The starting design is a 117-residue nanobody (VHH) modelled against cob(I)yrinic acid a,c-diamide adenosyltransferase from Eubacteriales. Its three CDR loops and part of its framework lie across a site made of helix, strand and loop. All structures and outcomes here are computed predictions, with no binding measurements behind them.

Target sequence, possibly one domain of the enzyme: MKHLYFGDGKGKTTAAIGIAVRAAGSNLKVLFVQFLKTEFSGERHVLSHTENVTLTFCPADLKFTFQMNEKEKAQAAKIFKGIFDRSVTLALTEKYDMVVFDEIIDAINAEMLTESEVVEFITNAPSSMEIVMTGHNPSQKMIDLCDYVTEFKKIKHPYDRGITGRIGVEF

Starting design: EVQLVESGGGLVQPGRSLTLSCAASGFTISDNYMGWYRQAPGKQRELVAAILDEDTLYADSVKGRFTISRDNAKNSIYLQMNSLRPEDTALYYCAATVFSLGLKNYWGQGTQVTVSS

This is the structural model for those sequences.
């Protein structure tokens, strides 16, 4: 089944971690791929030591992609594509039960991956594989391809009062 | 057993150059993701430079000053650091993502670079 957690509200990555930990705790093999995160966000420390979870590397956060010119974006996209393709190959050959693509919608929107290659994978993946995706602004095509689609809507946020990121809560 | 061993760190004056080396064993560095990271006191570890196949990526703070390179025959990567600044003072780590070993991430022990007059 295909899961999409989207929107501008807090909780998308937290929900993806929760489903990953549930699957791993039930002896399912989980491949956890994060896009546009720092290597040392708090969840990565725990996930890197979690049985049945394979955690992949994040080559750049969103800050780096916004600072790039078109040539630099093209180079970064080749690295992101290389990691995506190898992650997909690993998921299929090692028969992972679940693949989590955290912030993949944002990687598409930042031009680090093309939507068509992601759509091709999720459309052709084995029916036994759970696929979980997160991000802000998915296309309607991406929404239509998924079985579970959950919008995280921001109703109220401390940032509107000048409160910013806190270690262990926001990152 | 996978091992990454950094070397070449030291104390250096601002404006000078330094070359870091990372020798890999237990896997072949070709076709794998390799990178340099650094951690200053009290800060998070951050990406400095990465290489996958022919493609490189640099942190904005080091573009034009630092160059990552790879020598497949020596199974090693390098970081050429030019025009060093006090802000470059950090513990520098070699990192690898080994695709044939299940996309596992590996880290070296780090080499200290101190830029001070």
């Amino acid at each position: 089944m295909k899961h999409l957690y989207f929107g501008d509200g807090k909780g998308k990555t937290t929900a993806a971690i929760g489903i990953a930990v549930r699957a791993a705790g039930s002896n399912l093999k989980v491949l956890f791929v994060q896009f546009l995160k720092t290597e040392f966000s708090g969840e990565r420390h725990v996930l890197s030591h979690t049985e049945n979870v394979t955690l992949t590397f994040c080559p750049a956060d969103l800050k780096f992609t916004f600072q790039m010119n078109e040539k630099e974006k093209a180079q970064a996209a080749k690295i992101f594509k290389g990691i995506f393709d190898r992650s997909v190959t690993l998921a299929l050959t090692e028969k992972y039960d679940m693949v989590v693509f955290d912030e993949i919608i944002d990687a598409i929107n930042a031009e680090m991956l093309t939507e068509s290659e992601v759509v091709e994978f999720i459309t052709n993946a084995p029916s036994s594989m759970e696929i979980v995706m997160t991000g802000h602004n998915p296309s309607q095509k991406m929404i239509d391809l998924c079985d579970y689609v959950t919008e995280f809507k921001k109703i109220k946020h401390p940032y509107d009062r000048g409160i910013t990121g806190r270690i262990g809560v926001e990152f | 057993e996978v091992q990454l061993v950094e070397s070449g760190g030291g104390l250096v004056q601002p404006g000078r150059s330094l070359t870091l080396s990372c020798a890999a064993s237990g896997f072949t560095i070709s076709d794998n993701y390799m990178g340099w990271y650094r951690q200053a006191p009290g800060k998070q570890r951050e990406l400095v430079a990465a290489i996958l196949d022919e493609d490189t990526l640099y942190a904005d703070s080091v573009k034009g000053r630092f160059t990552i390179s790879r020598d497949n025959a020596k199974n090693s990567i390098y970081l050429q650091m030019n025009s060093l600044r006090p802000e470059d003072t950090a513990l520098y780590y070699c990192a690898a993502t080994v695709f044939s070993l299940g996309l596992k991430n590996y880290w070296g022990q780090g080499t200290q670079v101190t830029v001070s007059s």

Numbering runs sequentially along each chain and follows no antibody scheme. The binder's CDR2 rests on the helical stretch from target Ala76 to Arg86, and CDR3 reaches from target Thr56 and Phe57 to Leu90. Framework residues meet target Phe40, Gln67 and Glu72. Each variant is made from, and compared with, the baseline, meaning the best design so far.

## Variant 1: Leu57Ser

Leu57Ser in CDR2 ranks far lower than the starting design. The leucine lies against target Ala76, whereas the serine variant has no reliably predicted pose. A small polar side chain probably covers this nonpolar spot poorly.

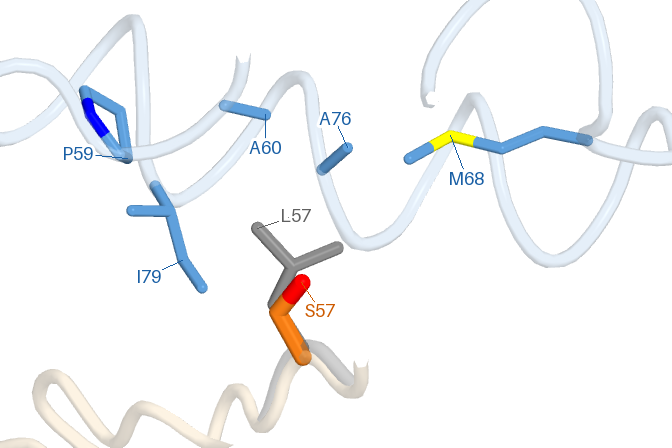
Leu57Ser laid onto the earlier design's pose, with the old side chain gray, the new one orange, and target residues including Met68, Ala76 and Ile79 blue. Here and below, any dashes link polar atoms that lie close in one sampled model; only those that persist from model to model count as bonds in the text.

## Variant 2: Leu52Phe

With Leu52Phe in CDR2, predicted binding is weaker. Leu52 sits on target Ile79 and Gly82, where the glycine lets a side chain approach the helix closely. The ring may be too bulky, though the variant's placement is uncertain.

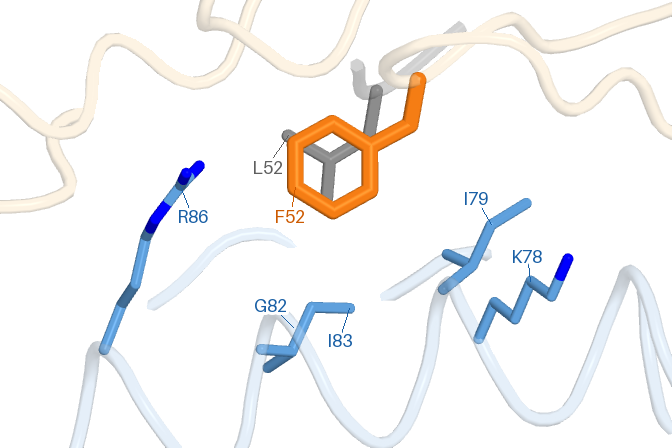
Leu52Phe beside target Ile79, Gly82 and Ile83.

## Variant 3: Leu52Val

Leu52Val makes predicted affinity fall sharply. No dependable pose emerges, but the shorter, beta-branched valine plausibly cannot reach target Ile79 and Gly82 as leucine does. Being hydrophobic seems insufficient here without the matching shape.

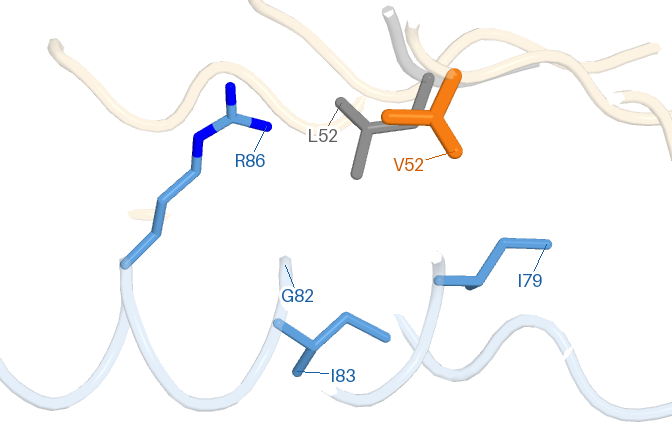
Leu52Val with target Ile79, Gly82, Ile83 and Arg86.

## Variant 4: Leu103Met

Leu103Met in CDR3 makes predicted affinity rise sharply, and this variant becomes the baseline. Methionine keeps leucine's contacts with target Thr56, Ser87 and Leu90 and adds Arg86. Its flexible, unbranched chain may settle between strand and helix more easily than the forked leucine.

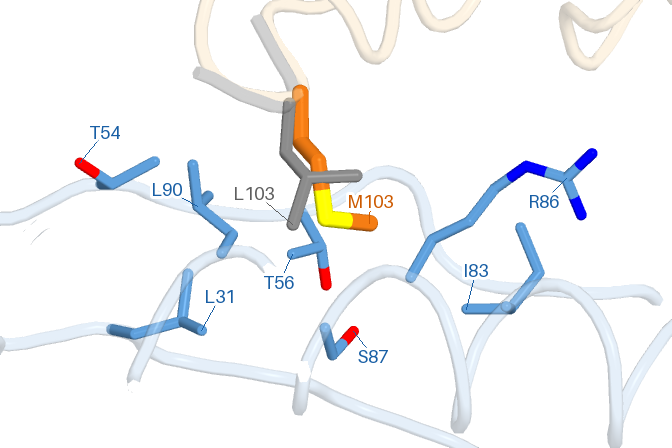
Leu103Met among target Thr56, Arg86, Ser87 and Leu90.

## Variant 5: Leu52Phe

Leu52Phe, now on the Met103 baseline, ranks far lower. The ring still touches target Ile79 and Gly82, but binder Asp53 loses its salt bridge to target Arg86, and binder Tyr33 leaves target Ile83. New contacts with target Glu39, Pro59 and Met68 do not compensate. The extra bulk appears to shift the surrounding interface.

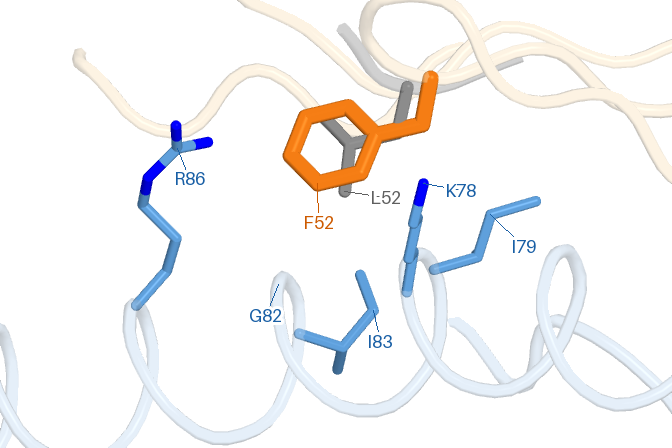
Leu52Phe near target Ile79, Gly82, Ile83 and Arg86.

## Variant 6: Asp53Trp

Predicted binding is much weaker with Asp53Trp in CDR2. Aspartate pairs with the positive charge of target Arg86, which a large neutral indole cannot do. The variant cannot be placed reliably, and either the lost charge or the added size could be responsible.

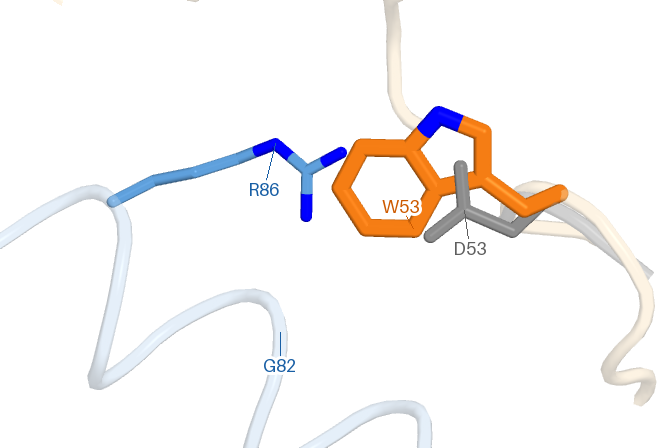
Asp53Trp laid onto the earlier design's pose, with target Gly82 and Arg86.

## Variant 7: Phe99Asp

The CDR3 replacement Phe99Asp causes a large fall in predicted affinity. Phenylalanine lies against target Ile83 and Arg86. Aspartate gains a salt bridge to Arg86 but gives up Ile83, and binder Met103 loses target Ser87. The new charge pair seems a poor exchange for the ring's nonpolar cover.

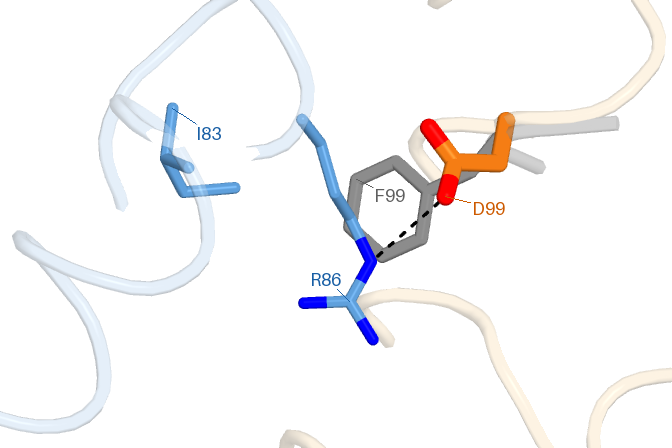
Phe99Asp facing target Ile83 and Arg86.

## Variant 8: Leu57Asn

Leu57Asn ranks far lower than the baseline. In that baseline, leucine touches both target Phe64 and Ala76, while the asparagine variant has no trustworthy pose. Asparagine is close to leucine in size, so this result and the serine one together suggest a need for nonpolar character.

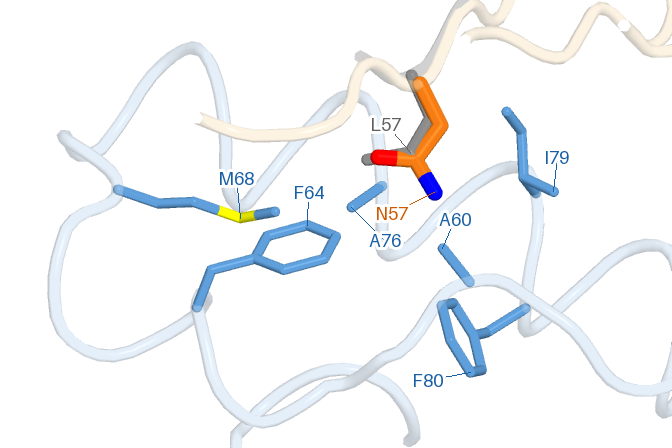
Leu57Asn laid onto the earlier design's pose, near target Ala60, Phe64, Met68 and Ala76.

## Variant 9: Asn105Arg

Asn105Arg in CDR3 leaves predicted affinity about the same and is not carried forward. Both side chains touch target Phe57, but arginine trades a hydrogen bond to that residue's backbone for a salt bridge with target Glu39. Binder Tyr37 also gains a hydrogen bond to Glu39, while binder Ala95 and Trp107 lose Phe57. The gains and losses may cancel.

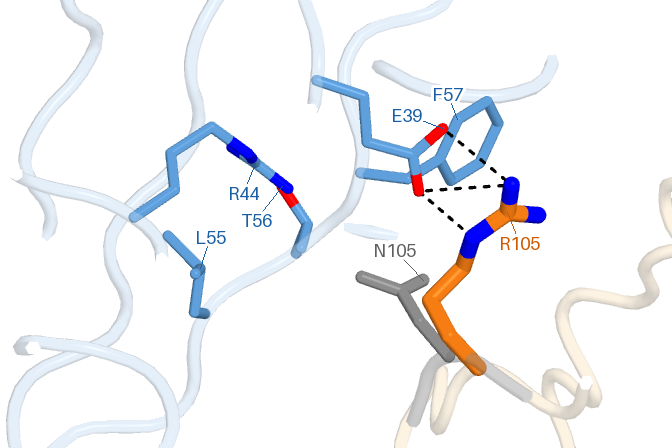
Asn105Arg with target Glu39, Thr56 and Phe57.

## Variant 10: Ala50Ser

Predicted affinity falls steeply with Ala50Ser in CDR2. Alanine only grazes target Ile79, and the variant's pose is unresolved, so the contacts do not explain the size of the loss. Burying a hydroxyl without a partner is one possible cost.

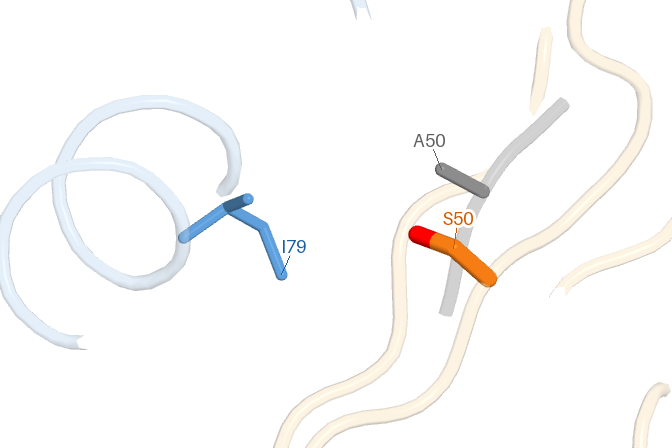
Ala50Ser next to target Ile79.

## Variant 11: Ala59Gly

Ala59Gly, also in CDR2, gives weaker predicted binding. Both residues make only marginal contact with target Phe64, which leaves the difference unexplained. Glycine may loosen the backbone here.

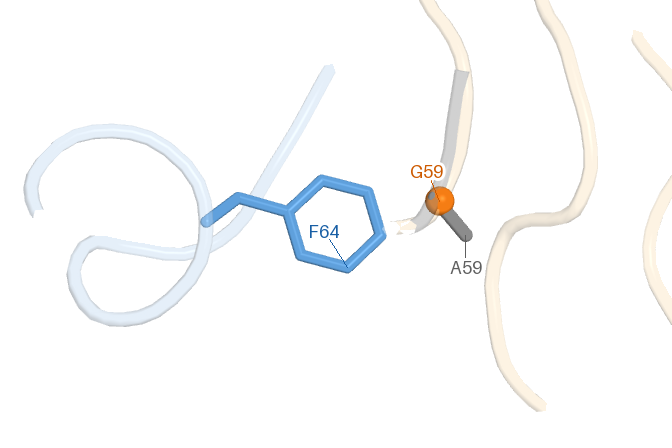
Ala59Gly beside target Phe64.

## Variant 12: Ala50Phe

With Ala50Phe, the design ranks far lower. The ring reaches target Pro59 and Ile79, and hydrogen bonds appear elsewhere. However, binder Leu52 comes away from target Ile79 and Gly82, and binder Ala95 from target Phe57. The ring probably acts as a wedge, displacing packing worth more than it adds.

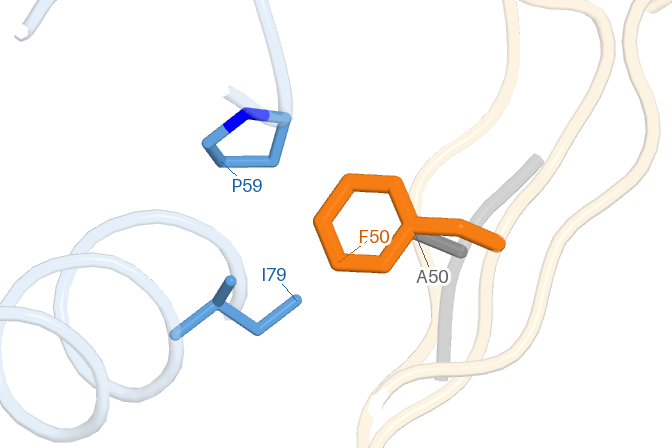
Ala50Phe with target Pro59 and Ile79.

## Variant 13: Asp55Gly

Asp55Gly in CDR2 gives stronger predicted binding and joins Met103 in the baseline. Aspartate rests against target Lys78 and Ile79 without forming a salt bridge, and glycine merely brushes these and Gln75. Elsewhere, the backbone of binder Asp31 gains a hydrogen bond to target Arg86, and binder Gln44 meets target Phe40. Removing the side chain may relax the loop and let the binder seat better.

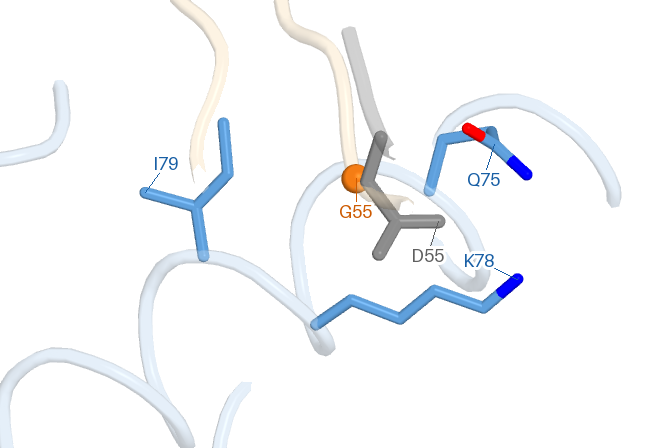
Asp55Gly near target Gln75, Lys78 and Ile79.

## Variant 14: Met103Gly

Met103Gly ranks about level with the new baseline, so methionine stays. Its packing against target Thr56, Ser87 and Leu90 gives way to glancing contacts, and binder Gln44 loses target Phe40. Meanwhile, binder Leu52 reaches target Arg86, binder Leu57 reaches target Met68, and binder Thr97 hydrogen-bonds to the backbone of target Phe57. These contacts may compensate. Tolerance of glycine also suggests that Leu103Met helps more by removing an awkward leucine than by adding contact.

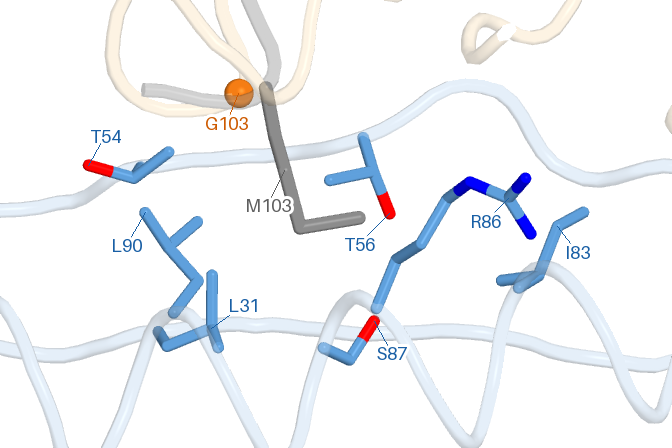
Met103Gly among target Thr54, Thr56, Ser87 and Leu90.

## Variant 15: Tyr33Arg

Tyr33Arg in CDR1 makes predicted binding much weaker. Tyrosine spans target Phe57, Ile79 and Ile83. Arginine keeps Phe57 and hydrogen-bonds to the backbone of target Cys58, but loses both isoleucines. A charged, flexible chain probably suits this hydrophobic patch less well than a ring.

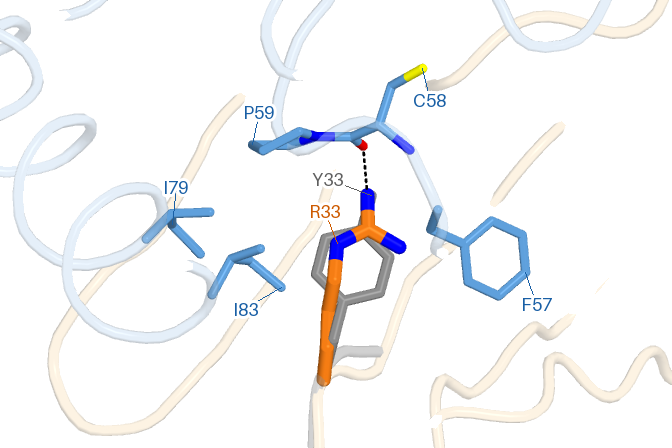
Tyr33Arg with target Phe57, Cys58, Ile79 and Ile83.

## Variant 16: Thr97Ser

Predicted affinity is essentially unchanged by Thr97Ser in CDR3, and the baseline keeps threonine. Contact shifts from target Thr56 to neighbouring Phe57, suggesting that the binder's extra methyl group matters little.

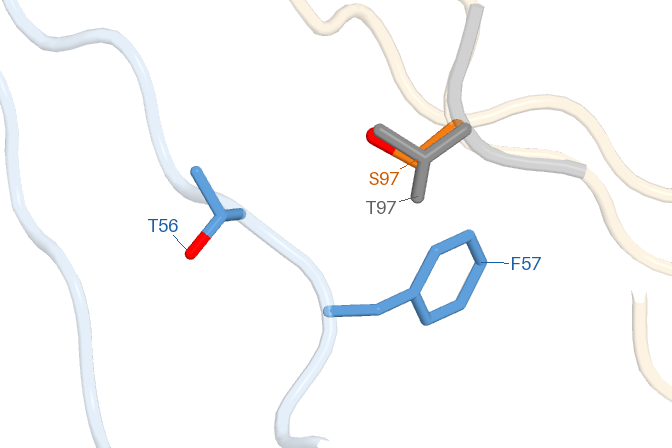
Thr97Ser beside target Thr56 and Phe57.

## The resulting design

The best design overall carries Leu103Met and Asp55Gly. It ranks far higher than the starting design, and its interface is predicted with confidence.

Final sequence: EVQLVESGGGLVQPGRSLTLSCAASGFTISDNYMGWYRQAPGKQRELVAAILDEGTLYADSVKGRFTISRDNAKNSIYLQMNSLRPEDTALYYCAATVFSLGMKNYWGQGTQVTVSS

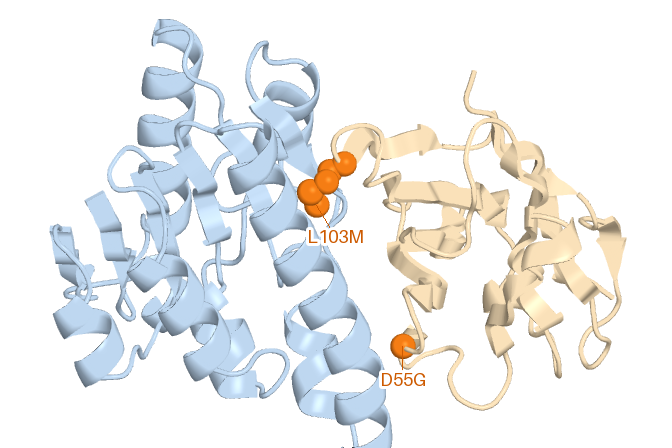
The whole final complex, with the target pale blue, the binder pale orange, and the replacements Asp55Gly and Leu103Met as orange spheres.

## What this target wants from a binder

The predictions favor close-fitting nonpolar cover over target Phe57, Phe64 and the helix face around Ile79 and Ile83. On the binder, that means an aromatic ring at position 33 and leucines at 52 and 57, supported by alanines at 50 and 59. Around target Arg86, they favor an acidic side chain at binder position 53 and an aromatic one at 99.

Glycine is preferred over aspartate at binder position 55. At 103, methionine is preferred over leucine, although glycine does about as well as methionine on the Gly55 baseline. Serine at 97 and arginine at 105 are tolerated.

The predictions argue against polar replacements at binder positions 50 and 57, bulky rings at 50, 52 and 53, and shortening 52 or 59. They also argue against trading the rings at 33 and 99 for charged side chains, even when a new hydrogen bond or salt bridge forms.